# Designing a minibinder against a Bacteroides glycosyltransferase DXD motif protein

The target was the glycosyltransferase sugar-binding region containing DXD motif-containing protein from Bacteroides.

Target sequence: MIPKIIHQTAKNKKLSWEERMLRKRAMKLMPDYDFKLYDDQENRAIVAKHFPEYLSKYDNINKGVAKADVIRLIYMYLWGGYYCDTDYKWLASPDKFSLNECICILPISRGQKDNIECLGNAVFGSEPKIEFWKDFIDYLFQDSEISQLQENRIEKVTGPEGLTKFFLANRTKYPYITLPQSNMFHPRLKGVSALTDSSSIGIHHCWSSWRSGSFKDKLKIYIKRKITAIN

Starting minibinder: MPASPASRREQERLKRRLRELYRQALKLFFMAYYLSDGPPDPRQLRKFRRAIRRIMRTNVRALRAGATAAELNRVLDEFFRNN

Folding the sequences together gives this model.
């Protein structure tokens, strides 16, 4: 069974007020789950202890987001449970659909089970010590450009595109992986909301959508109209 | 004629108050619309509408104290740029 643990990482454990509200909401939905939050120092210590052969290459990863993409795989292999980004919004516990009975969950973010375009890496779940995670970790550190990763390569190597390519190239080796349809973990966004249905368990908001233009801009425009009406 | 020192102090106090109210409105808007699982919570909407009314009153007071509409729009624009 997948352990009732939620793993999250943040550079220095200082979450934004938005992230704290999302995490508190998740804790209320999942009161029997253990919520873990790791900073960069703790993540490095995990690599040093459990994957010392990769520590030098890990240290040479020049972008925090790429380190975060890697460390979440290590959480799955060592301890299992669920990883989610700090900006992920839970709608229900994984218990709702008995998801903890799965061995390994890689949610589809785009495409379908018979034509996967993208597996998301913002959320996934697993039993501990599942071979898929070890194989992908080994691939990233032994067979990829992880130590000299340029900004424009992150999604292609450690991010969702890299995860998707590795899975698809090796899919028949991992028949135990459950691939939930996109509307379960990644319902399509529409403005500040999502097109959810009864199967939806969470929503992945890209943080840049929140900060750069959809949600805060609607509030700013609303207030500006009210101020202009005074004139 | 230049604004009096007292008028300038009052304008700056009201601009500080507006930044506090904008932060409050942003948090209430997030709680009402982003965190909601469905229709916005009526209690959060009431709190949000009250925050908007306070913003409106504070803008009127700032105009009466001699602030310009351009200055007050800049306070709003700067808040959302920085938050």
């Amino acid at each position: 069974m997948i352990p009732k643990i939620i793993h999250q990482t943040a550079k220095n454990k200082k979450l934004s007020w938005e992230e704290r509200m999302l995490r508190k909401r998740a804790m209320k939905l999942m009161p029997d789950y253990d919520f873990k939050l790791y900073d960069d120092q703790e993540n490095r210590a995990i690599v040093a202890k459990h994957f010392p052969e990769y520590l030098s290459k890990y240290d040479n990863i020049n972008k925090g987001v790429a380190k975060a993409d890697v460390i979440r795989l290590i959480y799955m292999y060592l301890w299992g449970g669920y990883y989610c980004d700090t900006d992920y919004k839970w709608l229900a516990s994984p218990d709702k659909f008995s998801l903890n009975e799965c061995i390994c969950i890689l949610p589809i973010s785009r495409g379908q089970k018979d034509n996967i375009e993208c597996l998301g890496n913002a959320v996934f779940g697993s039993e501990p010590k599942i071979e898929f995670w070890k194989d992908f970790i080994d691939y990233l550190f032994q067979d990829s450009e992880i130590s000299q990763l340029q900004e424009n390569r992150i999604e292609k190597v450690t991010g969702p595109e890299g995860l998707t390519k590795f899975f698809l190239a090796n899919r028949t080796k991992y028949p135990y992986i459950t691939l939930p349809q996109s509307n379960m973990f990644h319902p399509r966004l529409k403005g500040v909301s999502a097109l959810t249905d009864s199967s939806s368990i969470g929503i992945h908001h890209c943080w840049s959508s929140w900060r750069s233009g959809s949600f805060k801009d609607k509030l700013k425009i609303y207030i500006k109209r009210k101020i202009t009406a005074i004139n | 004629m230049p604004a009096s020192p007292a008028s300038r102090r009052e304008q700056e106090r009201l601009k500080r108050r507006l930044r506090e109210l904008y932060r409050q409105a942003l948090k209430l808007f997030f709680m009402a619309y982003y965190l909601s699982d469905g229709p916005p919570d009526p209690r959060q909407l009431r709190k949000f509408r009250r925050a908007i009314r306070r913003i409106m009153r504070t803008n009127v007071r700032a105009l009466r104290a001699g602030a310009t509409a351009a200055e007050l729009n800049r306070v709003l624009d700067e808040f959302f740029r920085n938050n």

All structures and outcomes below were predicted by computer, and none was measured in an experiment.

## 1. V60M and N83W

Binder Val60 touched target Ile230, and binder Asn83 made a backbone hydrogen bond to target Lys216. With both enlarged, the candidate ranked worse than the start. It could not be placed reliably on the target, which left the cause unclear.

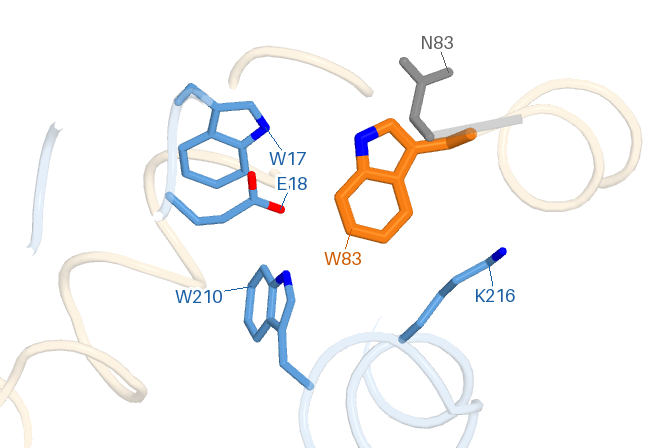
N83W near target Trp210 and Lys216, with the old side chain gray, the new one orange and target residues blue. Throughout, dashed lines are the polar contacts of just the one model drawn; a bond that most other predictions lack is treated as absent in the text.

## 2. K27I and F30V

On binder helix 1, Lys27 and Phe30 both met target Trp17 and Met21, and the phenylalanine also reached Glu18 and Trp210. Computed binding went down. The modelled position was uncertain, so losing the aromatic ring was only a possible explanation.

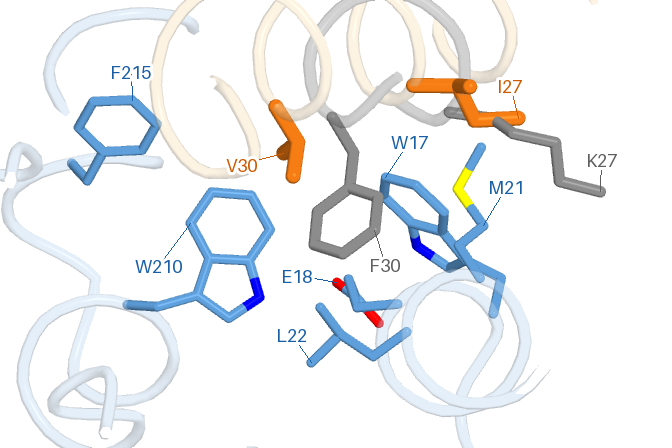
F30V and K27I beside target Trp17, Glu18, Met21 and Trp210.

## 3. L35I

Binder Leu35, ending helix 1, lay against target Met21 and Leu22 and made a backbone hydrogen bond to Arg25. The substitution was predicted to be deleterious. Isoleucine kept target Leu22, lost Met21 and bonded to Lys89 instead of Arg25. Branching nearer the backbone may have limited its reach.

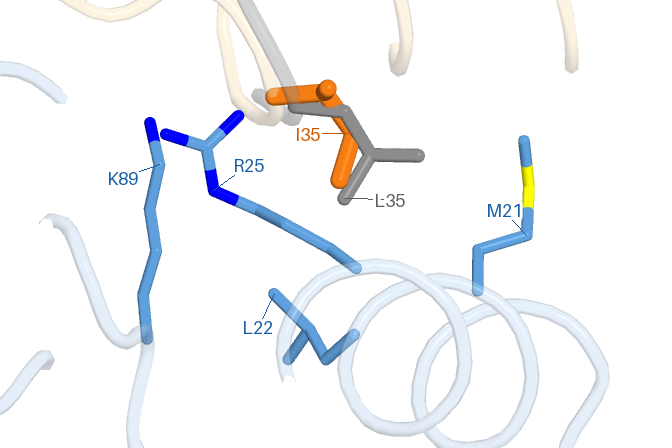
L35I with target Met21, Leu22, Arg25 and Lys89.

## 4. F48L and A69G

Binder Phe48, on helix 2, rested on target Leu219 and Tyr222, while binder Ala69, on helix 3, grazed target Asn231. The pair was predicted to be neutral and was not kept. Leucine only brushed target Leu219 and glycine still grazed Asn231, suggesting that this ring was dispensable.

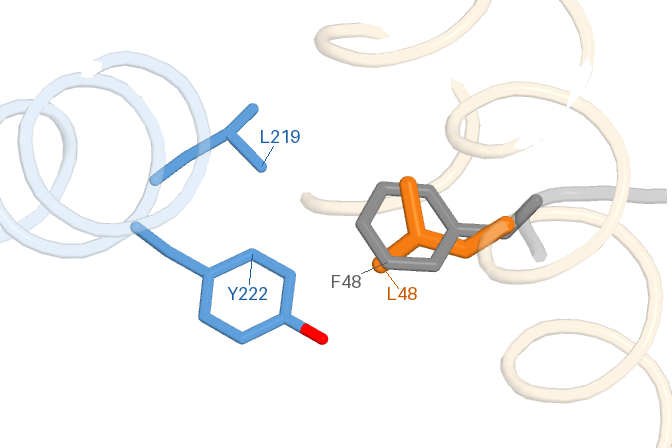
F48L beside target Leu219 and Tyr222.

## 5. F29W and F30Y

Binder Phe29 contacted target Phe215 and Leu219, next to the patch covered by binder Phe30. The candidate was predicted to bind worse than the start. No dependable arrangement emerged; the larger side chains may have crowded the site, but neither could be singled out.

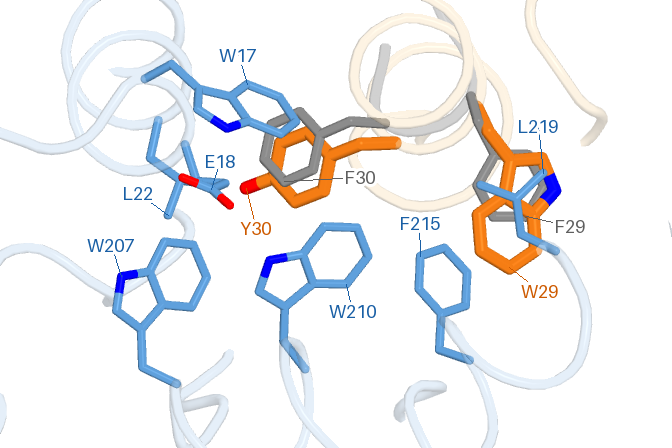
F30Y and F29W among target Trp17, Trp207, Phe215 and Leu219.

## 6. M31D

Binder Met31 touched target Met21. Computed binding was essentially unchanged, and the starting design stayed. Aspartate kept that contact, suggesting that a hydrophobic side chain was not required. Nearby changes may have cancelled: binder Phe30 gained target Leu22 and Trp207, while binder Asp37 lost its salt bridge to target Arg25.

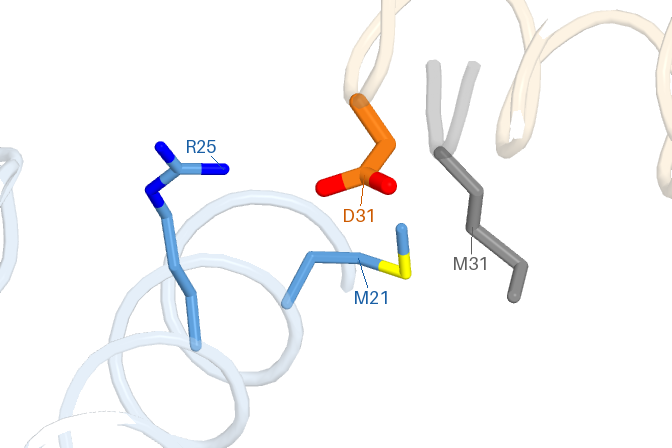
M31D near target Met21 and Arg25.

## 7. Y34R and N73Y

Binder Tyr34 sat against target Leu22, His205, Trp210 and Phe215, with a backbone hydrogen bond to Lys89. Binder Asn73, on helix 3, skimmed target Lys224 and Ile227. Together the substitutions were predicted to destabilize the complex.

Arginine lost target Leu22 but hydrogen-bonded to His205, and the new tyrosine packed against target Lys224 and Ile227 and bonded to Thr228. Placing a charge among aromatic rings may have cost more than these bonds repaid.

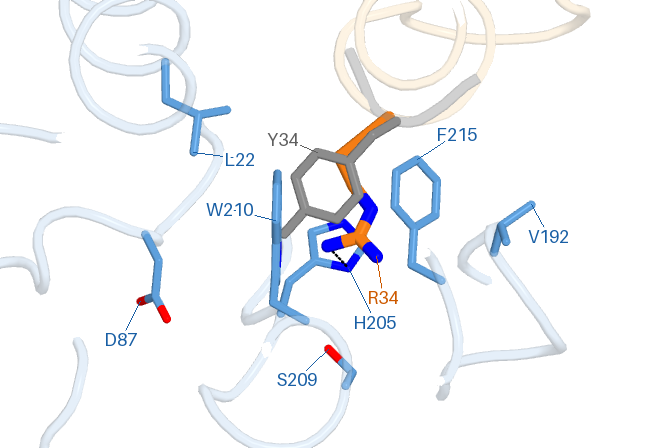
Y34R among target Leu22, His205, Trp210 and Phe215.

## 8. K27R and Y34V

Binder Lys27 lay across target Trp17 and Met21, and binder Tyr34 occupied the site around target His205. This candidate ranked better and became the best design so far, carrying both substitutions forward.

Arginine retained only target Trp17. Valine kept target His205, Phe215 and the Lys89 bond, giving up Leu22 and Trp210. Meanwhile binder Phe29 gained target Val192, and binder Phe30 exchanged target Met21 for Leu22 and Trp207. The smaller valine may have let these rings settle differently, although neither substitution was tested alone.

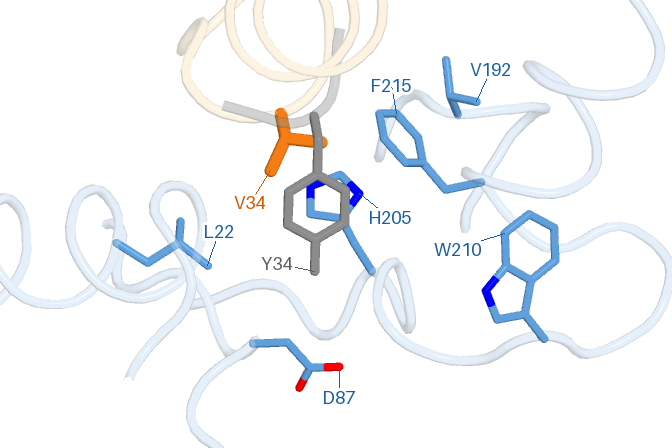
Y34V with target Leu22, Val192, His205 and Phe215.

## 9. L26Y

In the best design so far, binder Leu26 touched target Lys216 and Leu219. The tyrosine candidate ranked about the same and was set aside. It kept both contacts and hydrogen-bonded to target Glu18. Losses elsewhere, including the salt bridge from binder Asp37 to target Lys89, perhaps offset that gain.

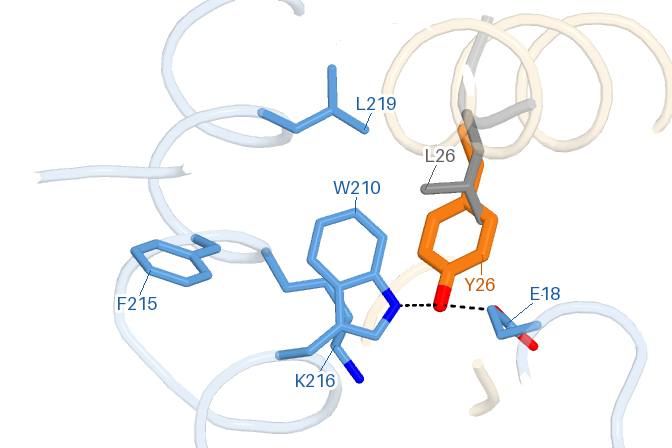
L26Y beside target Glu18, Lys216 and Leu219.

## 10. F30L

Binder Phe30 was now surrounded by target Trp17, Glu18, Leu22, Trp207 and Phe215. Computed binding went down sharply with leucine, which reached only Trp17 and Glu18 on the target. Hydrophobicity alone was apparently insufficient: the pocket seemed to need a broad, flat ring to reach its aromatic walls.

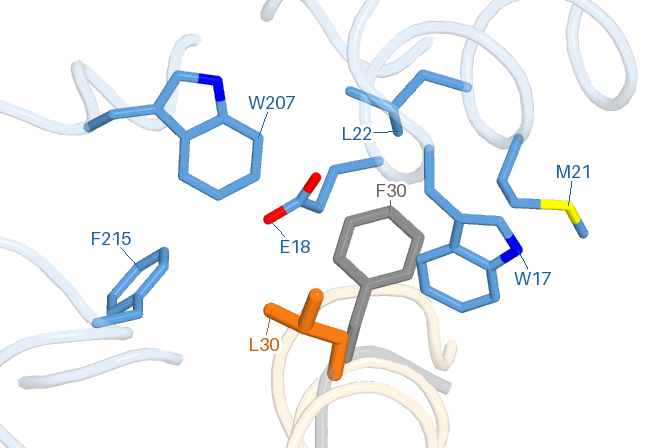
F30L among target Trp17, Glu18, Leu22, Trp207 and Phe215.

## 11. M31R and N59Y

Binder Met31 leaned on target Trp17, and binder Asn59, on helix 2, met target Ile227. The pair was predicted to be strongly deleterious.

Arginine contacted target Met21 instead, while tyrosine added target Ile230 and a hydrogen bond to Asn231. However, binder Phe29 and Tyr33 lost target Val192, and binder Phe30 lost target Leu22. Disturbed packing along helix 1 may have outweighed the gains.

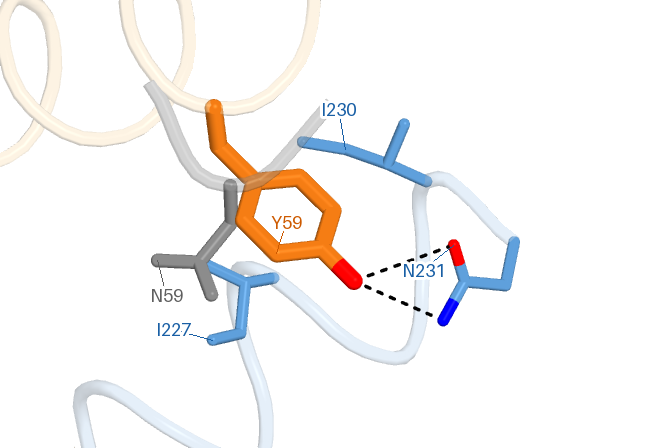
N59Y near target Ile227, Ile230 and Asn231.

## 12. M56E and A69P

Binder Met56, on helix 2, lay against target Lys226 and Ile230, and binder Ala69 hardly reached target Asn231. The candidate was predicted to bind better, and both substitutions entered the best design so far.

Glutamate kept the same partners, and proline packed against target Asn231. Binder Leu26 also gained target Phe215, and binder Phe30 regained target Met21. A negative charge near the lysine could have helped, though no salt bridge appeared, as could a rigid proline early in helix 3. Their contributions could not be separated.

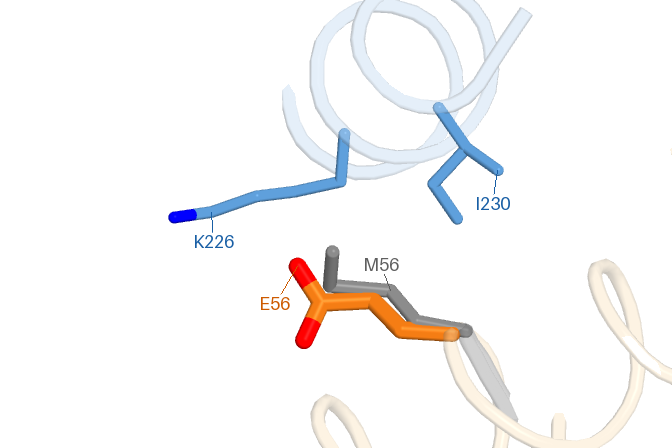
M56E beside target Lys226 and Ile230.

## 13. R23Y

Binder Arg23, on helix 1, formed a salt bridge with target Glu18. Replacing it was predicted to destabilize the complex. Tyrosine only grazed target Trp17, probably a poor exchange for the charge pair, and binder Phe30 lost target Met21.

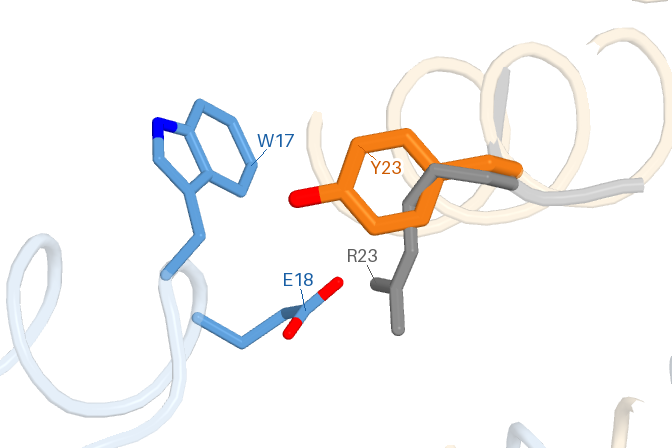
R23Y near target Trp17 and Glu18.

## 14. F80W

On helix 3, binder Phe80 nestled against target Leu219, Lys220 and Ile223. The tryptophan candidate ranked worse. The new ring touched target Lys216 and hydrogen-bonded to its backbone, but left Ile223. Its bulk may have shifted the binder, since the salt bridge from binder Arg23 to target Glu18 also disappeared.

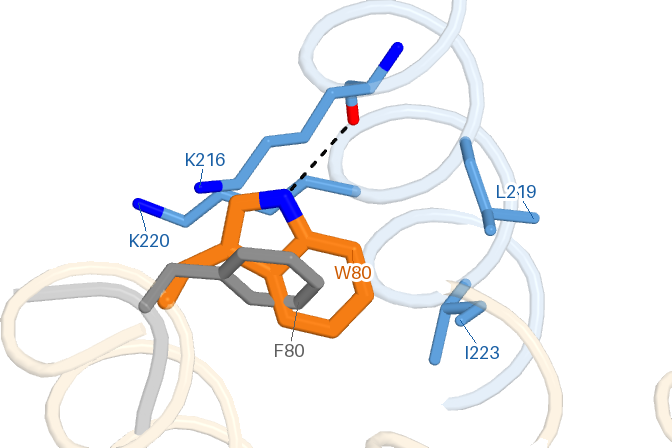
F80W with target Lys216, Leu219, Lys220 and Ile223.

## 15. N59W

Binder Asn59 still touched target Ile227. This substitution was predicted to be neutral and was not adopted. Tryptophan found no further partner, and binder Pro69 lost target Asn231. Tolerance of a large ring here hinted, without proving it, that M31R had been the greater problem in candidate 11.

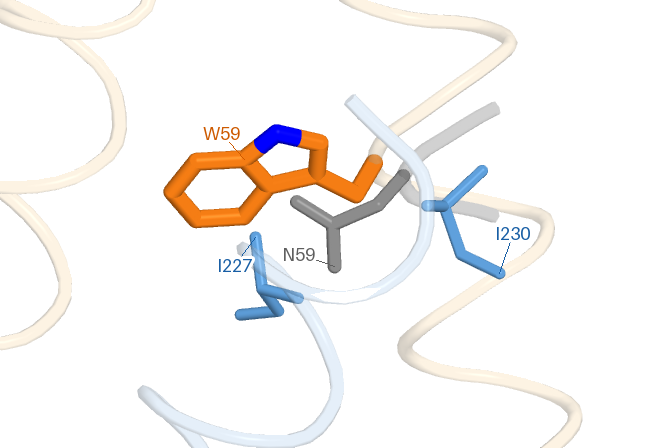
N59W beside target Ile227 and Ile230.

## 16. L35Y

Binder Leu35 now contacted target Met21 and made a backbone hydrogen bond to Lys89. Computed binding went up, and the substitution was kept.

Tyrosine preserved both interactions and added packing and a backbone hydrogen bond with target Arg25. Binder Met31 also gained target Met21. The longer, flat side chain probably spanned the target's methionine and arginine in a way that isoleucine in candidate 3 could not.

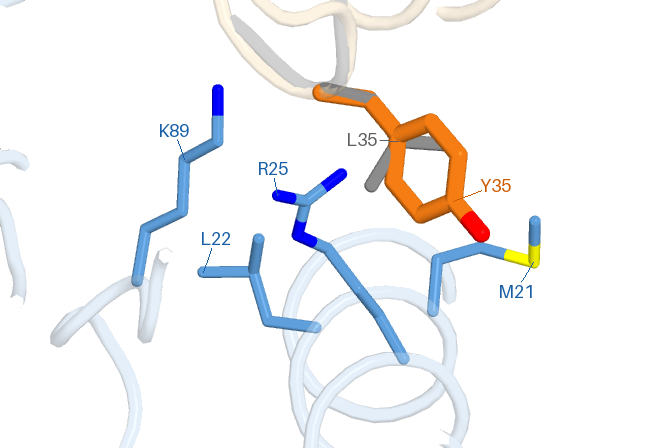
L35Y with target Met21, Leu22, Arg25 and Lys89.

## The resulting design

Candidate 16 was the overall best, combining K27R, Y34V, L35Y, M56E and A69P. It ranked far better than the start, and its interface was predicted with confidence.

Final sequence: MPASPASRREQERLKRRLRELYRQALRLFFMAYVYSDGPPDPRQLRKFRRAIRRIERTNVRALRAGATPAELNRVLDEFFRNN

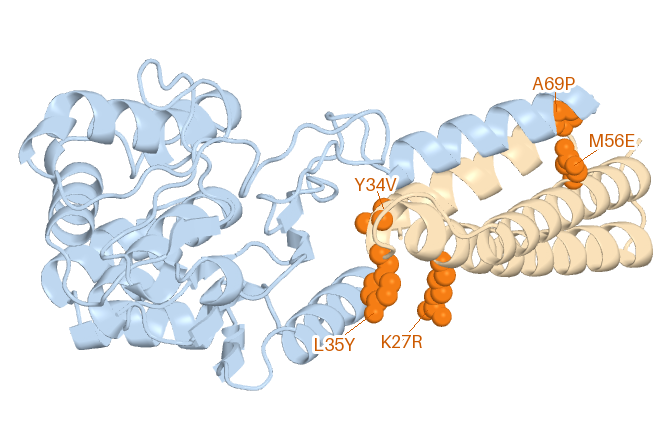
The whole final complex, with the target pale blue, the binder pale orange and side chains that differ from the start as orange spheres.

## What this target wanted from a binder

The predictions favored hydrophobic packing along binder helix 1, most clearly Phe30 in the pocket lined by target Trp17, Leu22, Trp207 and Phe215. Beside it, binder Phe29 covered target Val192, Phe215 and Leu219. They also favored tyrosine at binder position 35 against target Met21 and Arg25, and arginine at binder position 23, near target Glu18. A compact valine at binder position 34 was favored together with arginine at 27.

Binder helices 2 and 3 covered the target helix running from Phe215 to Ile230. There, phenylalanine was preferred to tryptophan at binder position 80, and glutamate at 56 with proline at 69 was favored as a pair. Binder Asp77 formed modelled salt bridges with target Lys220 and Lys224, but was never varied. Binder positions 31, 48 and 59 each tolerated a change without benefit.

The predictions argued against replacing binder Phe30, since every candidate that did so ranked worse, and against isoleucine at 35 or tyrosine at 23. Arginine at binder position 31 or 34 was suspect, though tested only in pairs. An added hydrogen bond often brought no predicted benefit when existing packing was lost along with it.